Side-chain swaps in a minibinder against a bS18 acetyltransferase

The target, [ribosomal protein bS18]-alanine N-acetyltransferase from Bacillota: MILREMLVDDLDQVMEIEQDLFHVPWTKEGFFTFLTRDDAMFLVVEEKEKILGYCGLLMVLDEGDITNVAVRRDRQKEGIGAFLMQSLIRLAAEREVTTIHLEVRVGNETAIRLYERMGFTGDGIRKAYYSDPVEDALLMTRHPE

The starting design, a 79-residue minibinder: DEEERREITRRMRERLREFARLFFGGDSDDFFFFSDSESVEEFMERFFEFKEEVKDYEEFNSALELQEELFDEFFARLQ

Here is the predicted structure of the unmutated complex.
């Protein structure tokens, strides 16, 4: 199992995962636009050329927003999501991006517990932020230690 | 000064999330950043006003460049 930066050649597999997991998935063109920029960071976990999961971070100065954290359904609950997030946080800190934000459906208890274990705390609610179905978002932030 | 920079940073992050949500979402409404009350013209005006507001803060140049690329690509699709 190898952690590395996402490449354009990964996008076909990334899109398979994105379309399977999210109600409103990003497009391949969207990923491509961000992959060519230094103010975005995308990581993949691969095993024998198969993409198991990915995550992304959009950075402005010392702050970042996590955009996607996804693991193949058949590989969930194996610690891959935690590995992606821990690696993203570490690599962001190496680039002096130390305040990290994310949004999560308030009903996604599994993801919330994962983020809490990594030092994120809730700092707001956005009502009816998600659609299909409509659901509030919990805003979470990880501050520098 | 520090609080002003944090507010500008927050607004930059908000705009990137707007582009990520609307420009790349794959829905039939890719042309609208907000569903209910904002026209393309209103969005363009907000964008240029924000750019003018922060143009003298060199630390935001890279983020502005990215947002300009995203804006230009979005605007080209409206033609």
């Amino acid at each position: 199992m190898i952690l590395r930066e996402m490449l354009v050649d990964d996008l076909d597999q990334v899109m398979e995962i994105e379309q399977d997991l999210f109600h409103v998935p990003w497009t391949k063109e969207g990923f491509f636009t961000f992959l060519t920029r230094d103010d975005a960071m995308f990581l993949v976990v691969e095993e024998k050329e198969k993409i198991l999961g990915y995550c992304g971070l959009l950075m402005v100065l010392d702050e970042g927003d996590i955009t996607n954290v996804a693991v193949r359904r058949d590989r969930q609950k194996e610690g891959i999501g935690a590995f992606l997030m821990q690696s993203l946080i570490r690599l962001a800190a190496e680039r002096e991006v130390t305040t990290i934000h994310l949004e999560v459906r308030v009903g996604n208890e599994t993801a919330i517990r994962l983020y809490e274990r990594m030092g994120f705390t809730g700092d707001g609610i956005r009502k009816a932020y998600y659609s299909d179905p409509v659901e509030d978002a919990l805003l979470m932030t990880r501050h520098p230690e | 000064d520090e609080e002003e920079r944090r507010e500008i940073t927050r607004r930059m992050r908000e705009r990137l999330r707007e582009f990520a949500r609307l420009f790349f979402g794959g829905d039939s409404d890719d042309f609208f950043f907000f569903s209910d009350s904002e026209s393309v013209e209103e969005f363009m005006e907000r964008f240029f006003e924000f750019k003018e507001e922060v143009k003298d803060y060199e630390e935001f140049n890279s983020a502005l460049e990215l947002q300009e690329e995203l804006f230009d690509e979005f605007f080209a699709r409206l033609q």

The target site combines a helix bearing Gly30, Thr33 and Phe34 with strands bearing Val60, His101 and the acidic Glu63, Asp65 and Glu103. Surrounding loops supply Trp26, Arg37, Leu61 and Tyr129. The binder meets this surface mainly with its first and third helices. All structures and binding effects described here are computed, not measured. Each round makes its swaps in the incumbent, the best design so far, and is judged against it.

1. R13H+F24Y+E59Y is predicted to bind worse than the starting design, which stays. In the first helix, binder Arg13 forms salt bridges with target Glu63 and Asp65, while binder Phe24 rests against target Gly30 and Phe34. Binder Glu59, in the third helix, touches target Leu61. The variant cannot be placed reliably. Histidine is shorter than arginine and mostly neutral, so lost charge pairing is a plausible cause, though either tyrosine could contribute.

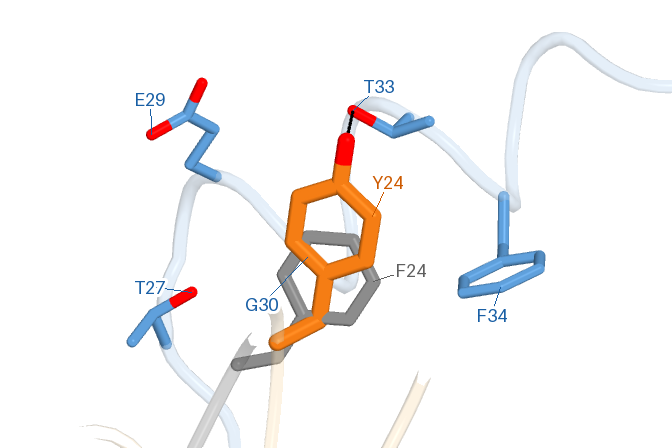
F24Y near target Gly30, Thr33 and Phe34, with the old side chain gray, the new one orange and target residues blue. Only one of the repeated predictions is pictured each time, with dashes for its possible hydrogen bonds; the text goes by what most predictions agree on, which may be fewer bonds.

2. With R13K+S62D, predicted binding is again worse, and no dependable complex emerges. Lysine keeps the charge of binder Arg13 but lacks its broad guanidinium group, which can bridge the acids while hydrogen bonding to target His101. Binder Ser62 hydrogen bonds to target Asp39, which an aspartate might repel. Either swap could account for the result.

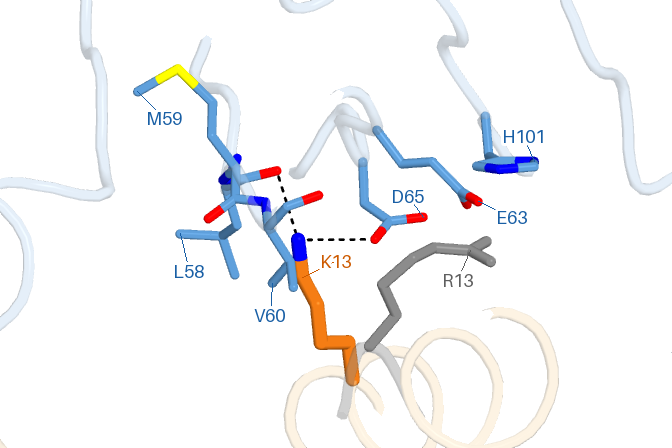
R13K beside target Val60, Glu63, Asp65 and His101.

3. R17L+F31M is predicted to bind far better and becomes the incumbent. Binder Arg17, in the first helix, pairs with target Asp65 and Glu103 but also lies near the like charge of target Arg126. Leucine gives up both attraction and repulsion while still touching Asp65. The binder shifts, bringing its Leu16 against target Phe34 and Leu58 and its Phe19 against Phe34, while its Ser62 loses its hydrogen bonds. The added nonpolar contact may explain the gain. Binder loop position 31 has no lasting target contact before or after, but an indirect role cannot be excluded.

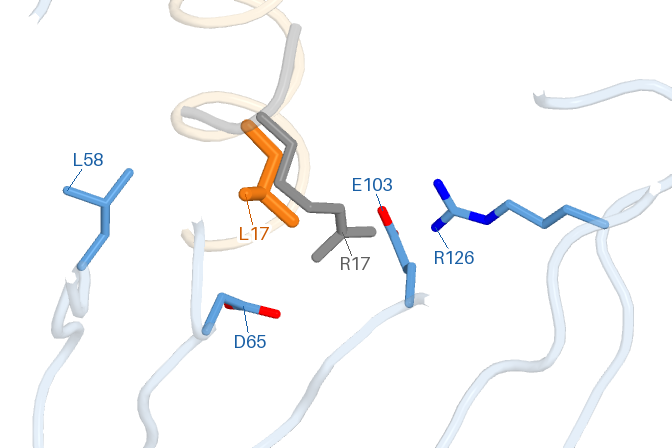
R17L among target Leu58, Asp65, Glu103 and Arg126.

4. The prediction for R13T+L66D is far worse binding, without a trustworthy placement. Threonine is too short and uncharged to reproduce the links from binder Arg13 to target Glu63 and Asp65. Binder Leu66, in the third helix, hydrogen bonds to target Arg37 through its backbone. Aspartate could do likewise in principle, but it is a poorer helix former.

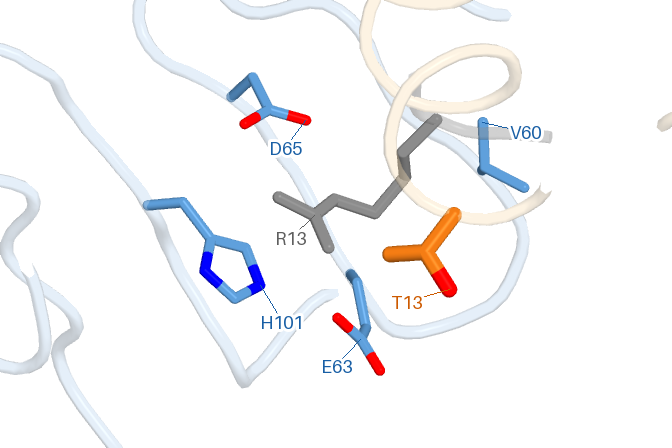
R13T, laid onto the earlier design's pose, with target Val60, Glu63, Asp65 and His101.

5. R13D+F74Y is also predicted to bind far worse, and its position on the target is uncertain. Aspartate at binder position 13 would face target Glu63 and Asp65 with their own charge. Binder Phe74, late in the third helix, only grazes target Glu29 and Thr33, so the charge reversal is the likelier cause.

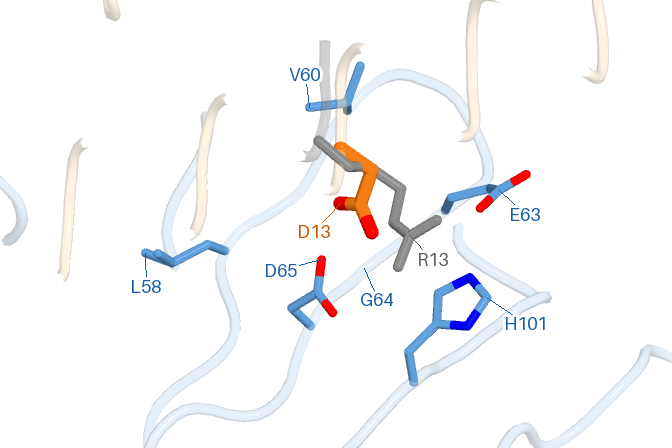
R13D near target Glu63, Asp65 and His101.

6. For G26Y+D27I, both in the loop after the first helix, binding is predicted to be far worse. Binder Gly26 shares a backbone hydrogen bond with target Val24, which tyrosine merely brushes. Binder Asp27 pairs with target Arg105 and lies against Tyr130, whereas isoleucine finds no lasting partner. The binder shifts, and its Phe19 leaves target Phe34. New contacts, including one between binder Phe24 and target Trp26, apparently fail to compensate.

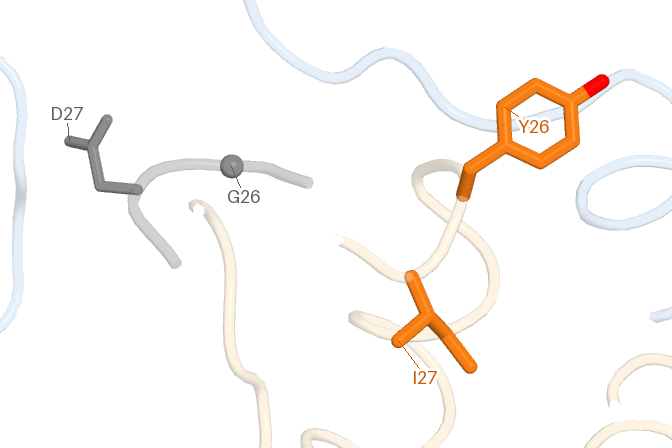
G26Y+D27I, with the old binder laid onto the new pose and no target residue close enough to draw.

7. T9I+L17K+F24I is predicted to bind better, and all three first-helix swaps are carried forward. Binder Ile9 keeps threonine's contact with target Glu63 and adds the nonpolar Leu61. Binder Lys17 restores the salt bridges to target Asp65 and Glu103, seemingly without arginine's close approach to Arg126. Binder Ile24 trades target Thr33 for Trp26, retaining Gly30, Phe34 and a backbone hydrogen bond with Thr27. Each change is chemically reasonable, but their shares cannot be separated.

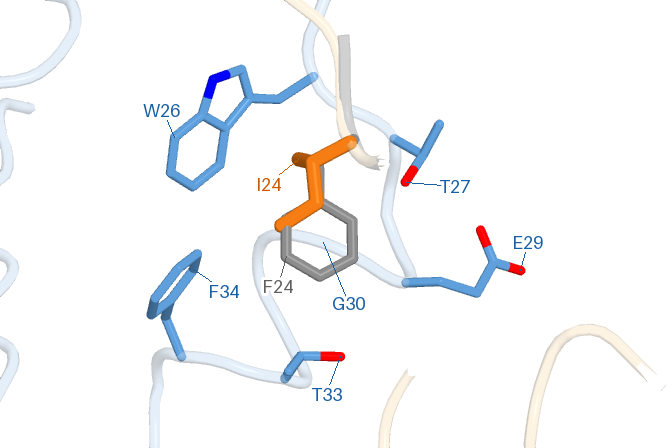
F24I beside target Trp26, Thr27, Gly30 and Phe34.

8. Far worse binding is predicted for R21Y+F60L, which yields no credible arrangement. Binder Arg21, in the first helix, hydrogen bonds to the backbone of target Tyr129, and binder Phe60, in the third, leans on target Leu61. A rigid tyrosine may be unable to make the same bond, while leucine offers less surface than phenylalanine and could also alter the binder's own packing.

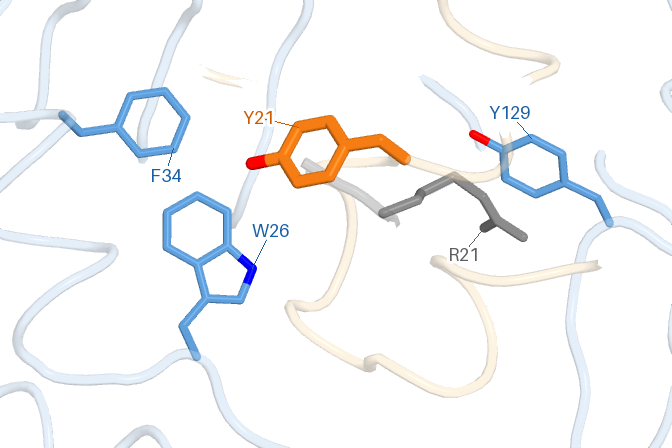
R21Y near target Trp26, Phe34 and Tyr129.

9. K17A+R21E is predicted to bind far worse and has no reliable fit. Alanine cannot make binder Lys17's salt bridges to target Asp65 and Glu103, and glutamate cannot donate binder Arg21's hydrogen bond to the target backbone. Since uncharged Leu17 served in an earlier incumbent, lost charge at 17 is probably not the whole explanation. Lost side-chain length or the reversal at 21 may matter more.

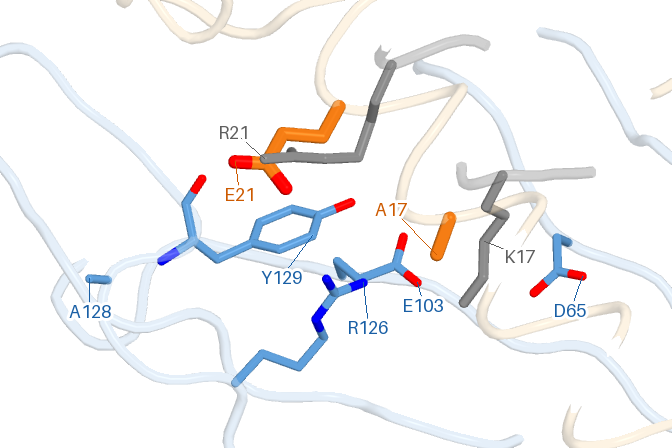
K17A+R21E with target Asp65, Glu103, Arg126 and Tyr129.

10. D27N+F60K+E69L likewise gives far worse predicted binding and no secure placement. In this incumbent, binder Asp27 and Glu69 only skim target Val24 and Arg37, respectively. Replacing binder Phe60 with lysine, which would bring a charge to the nonpolar target Leu61, is the more obvious suspect, although removing the acids could also matter.

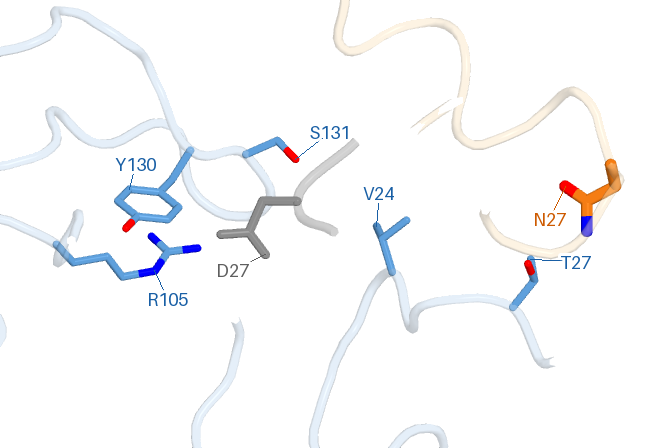
D27N, laid onto the earlier design's pose, near target Val24, Arg105 and Tyr130.

11. I24A+F74H is predicted to bind about as well as the incumbent, which is retained. Binder Ala24 keeps target Trp26, Gly30 and the backbone bond to Thr27 but no longer reaches Phe34. Binder His74 loses phenylalanine's contact with target Thr33. Binder Leu16 and Phe19 also leave Phe34, while binder Ala20 settles against Trp26 and Phe34, perhaps offsetting the losses. Neither large side chain appears essential.

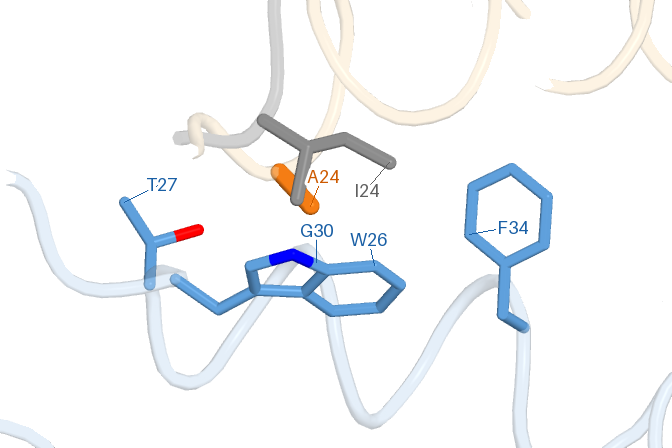
I24A beside target Trp26, Thr27, Gly30 and Phe34.

12. Predicted binding is far worse with R13Q+F60I+L66F, and the variant cannot be positioned with confidence. Glutamine can hydrogen bond but cannot replace binder Arg13's salt bridges to target Glu63 and Asp65. Isoleucine changes the shape that binder position 60 presents to target Leu61, and phenylalanine at 66 adds bulk beside target Arg37 and Asp39. The result fits a preference for Arg13 without isolating it.

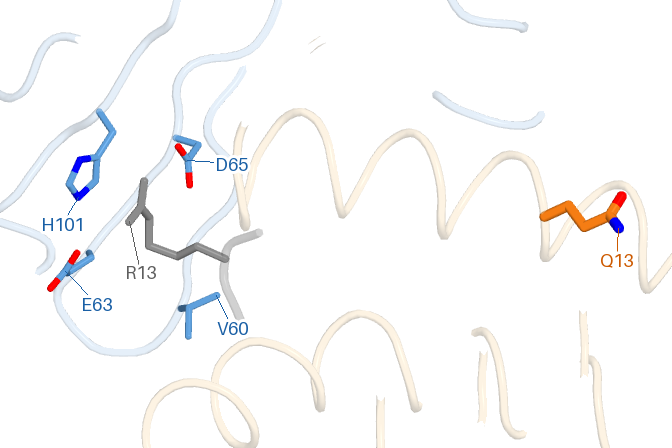
R13Q, laid onto the earlier design's pose, with target Val60, Glu63, Asp65 and His101.

13. K17N+R21I+F74T is predicted to bind far worse, again with no settled geometry. Asparagine is shorter than binder Lys17 and offers no charge to target Asp65 and Glu103. Isoleucine at 21 cannot hydrogen bond to the backbone of target Tyr129. Because binder position 74 gave up target Thr33 in round 11 without apparent net cost, the first-helix swaps are the likelier causes.

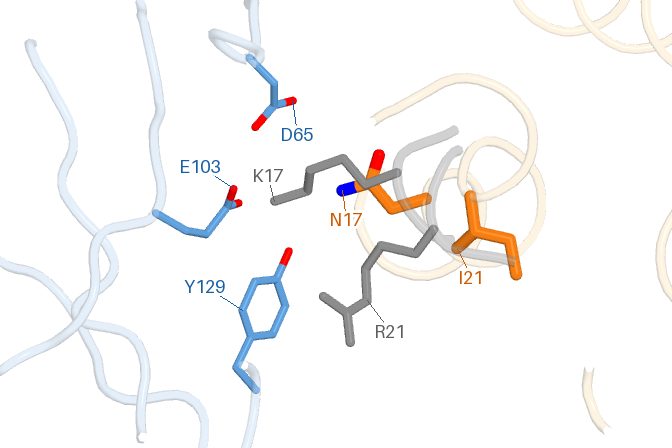
K17N+R21I, laid onto the earlier design's pose, with target Asp65, Glu103 and Tyr129.

14. Better binding is predicted for A20V+D30G, which takes over as the incumbent. Binder Ala20, in the first helix, scarcely reaches target Trp26, whereas valine nestles against both Trp26 and Phe34, plausibly filling space beside their rings. Binder loop position 30 has no persistent target contact as either residue. However, nearby binder Asp27 regains its salt bridge with target Arg105, so the glycine may help by letting the loop adjust.

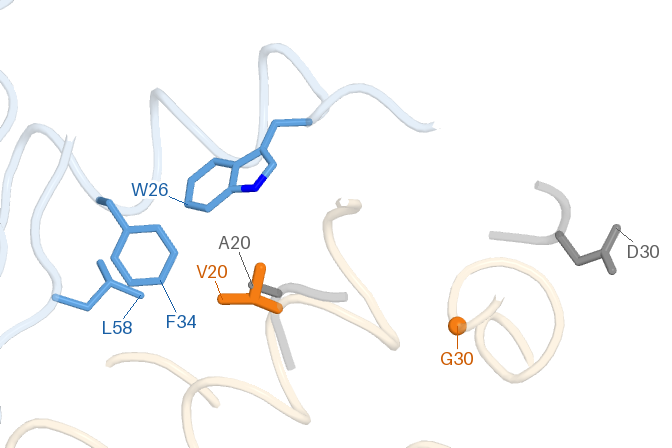
A20V+D30G, shown with target Trp26, Phe34 and Leu58.

15. V20L+G26K+D27N is predicted to bind worse. Binder Leu20 keeps target Trp26 and Phe34 and extends to Leu58, but binder Leu16 loses Phe34, which may reflect crowding. In the binder loop, Lys26 lacks glycine's backbone bond to target Val24, and Asn27 loses target Arg105 and Tyr130. These losses could be enough, so leucine is not necessarily responsible.

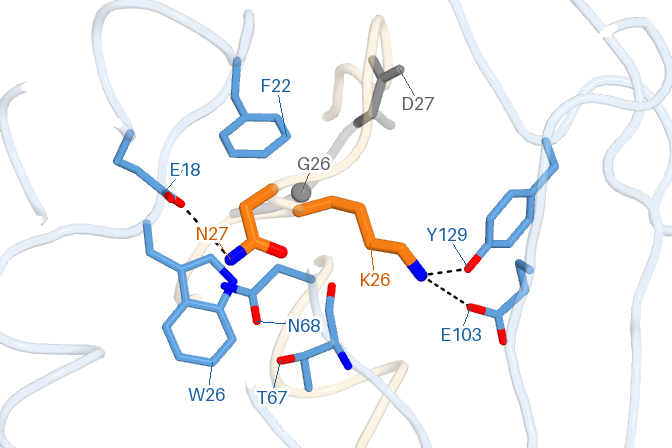
G26K+D27N, with the old binder laid onto the new pose, near target Phe22, Trp26 and Tyr129.

16. E14D+V20K+G26D brings worse predicted binding too. Shortening binder Glu14, in the first helix, removes its salt bridge with target Arg126. Binder Lys20 leaves target Trp26 and lies along Phe34, Leu58 and Thr67, carrying a charge into largely nonpolar surroundings. Binder Asp26 loses the backbone bond to target Val24, as tyrosine and lysine did, which suggests that this bond depends on glycine's conformational freedom.

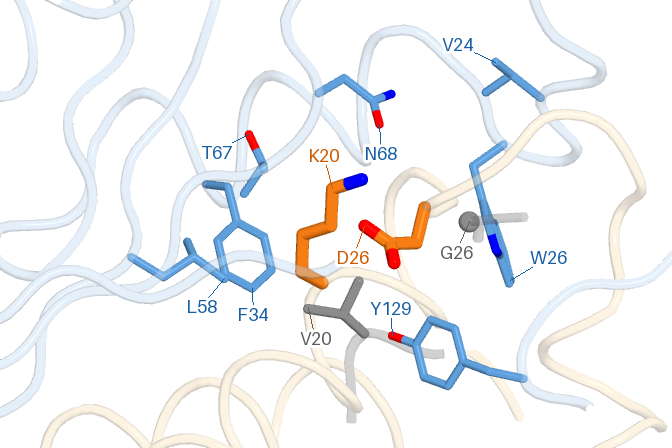
V20K+G26D among target Val24, Trp26, Phe34 and Leu58.

17. R6N+L70N+F74V is predicted to bind far worse. Binder Arg6, early in the first helix, pairs with target Asp62 and Glu63, while asparagine there holds no lasting contact. In the third helix, binder Asn70 stays against target Phe34 and Arg37 and adds hydrogen bonds to Arg37 and Asp39, but binder Leu66 loses its backbone bond to Arg37. Binder Val74 still touches target Thr33. The new polar bonds probably cannot repay the lost salt bridges and the loss of leucine's nonpolar cover over Phe34.

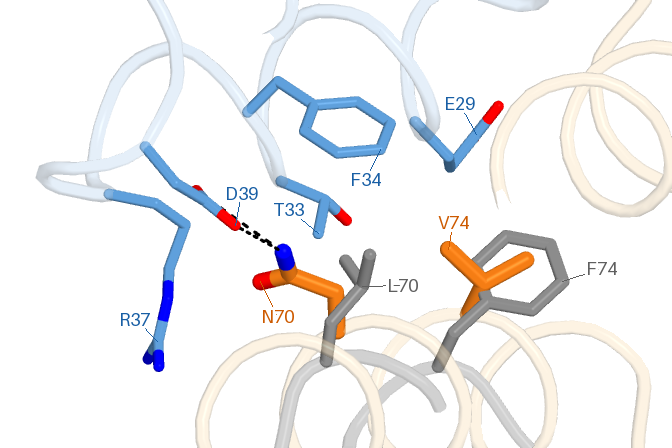
L70N+F74V with target Thr33, Phe34, Arg37 and Asp39.

The best design overall comes from round 14. It differs from the start by T9I+R17K+A20V+F24I+D30G+F31M and is predicted to bind far better, with a confidently modelled interface.

Its sequence: DEEERREIIRRMRERLKEFVRLFIGGDSDGMFFFSDSESVEEFMERFFEFKEEVKDYEEFNSALELQEELFDEFFARLQ

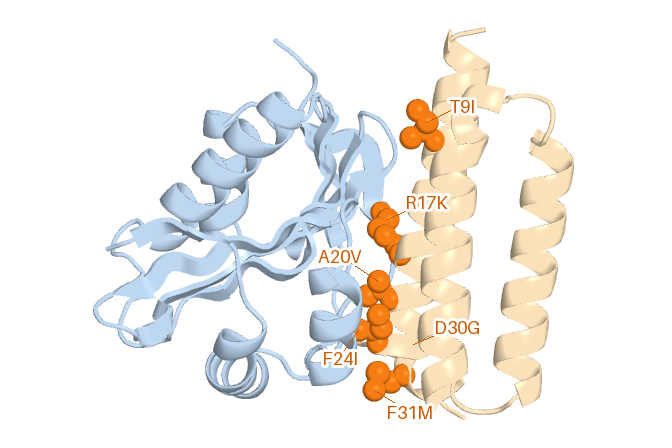
The whole final complex, with the target pale blue, the binder pale orange and side chains that differ from the start as orange spheres.

The predictions favor a first helix that presents long, positive side chains to the target's acids, although the grouped swaps make each positional preference an inference. Binder Arg13, facing target Glu63, Asp65 and His101, is the clearest case, since every variant replacing it is predicted to bind worse. Binder Arg6 suits target Asp62 and Glu63. Binder position 17 accepts leucine or lysine, with lysine reaching target Asp65 and Glu103. Binder Arg21 is best kept beside target Tyr129, and Glu14 opposite Arg126.

The modelled interface also favors nonpolar cover for target Trp26 and Phe34, shared among binder Leu16, Phe19, Val20, Ile24 and Leu70, and for target Leu61, from binder Ile9 and Phe60. Valine suits position 20, while 24 and 74 appear more forgiving. In the binder loop, the preferred residues are Gly26, for its backbone bond to target Val24, and Asp27, for target Arg105. The changes to avoid, on these predictions, are shortening the basic side chains or reversing their charge, putting polar or charged groups at 20, 60 or 70, and replacing the glycine at 26.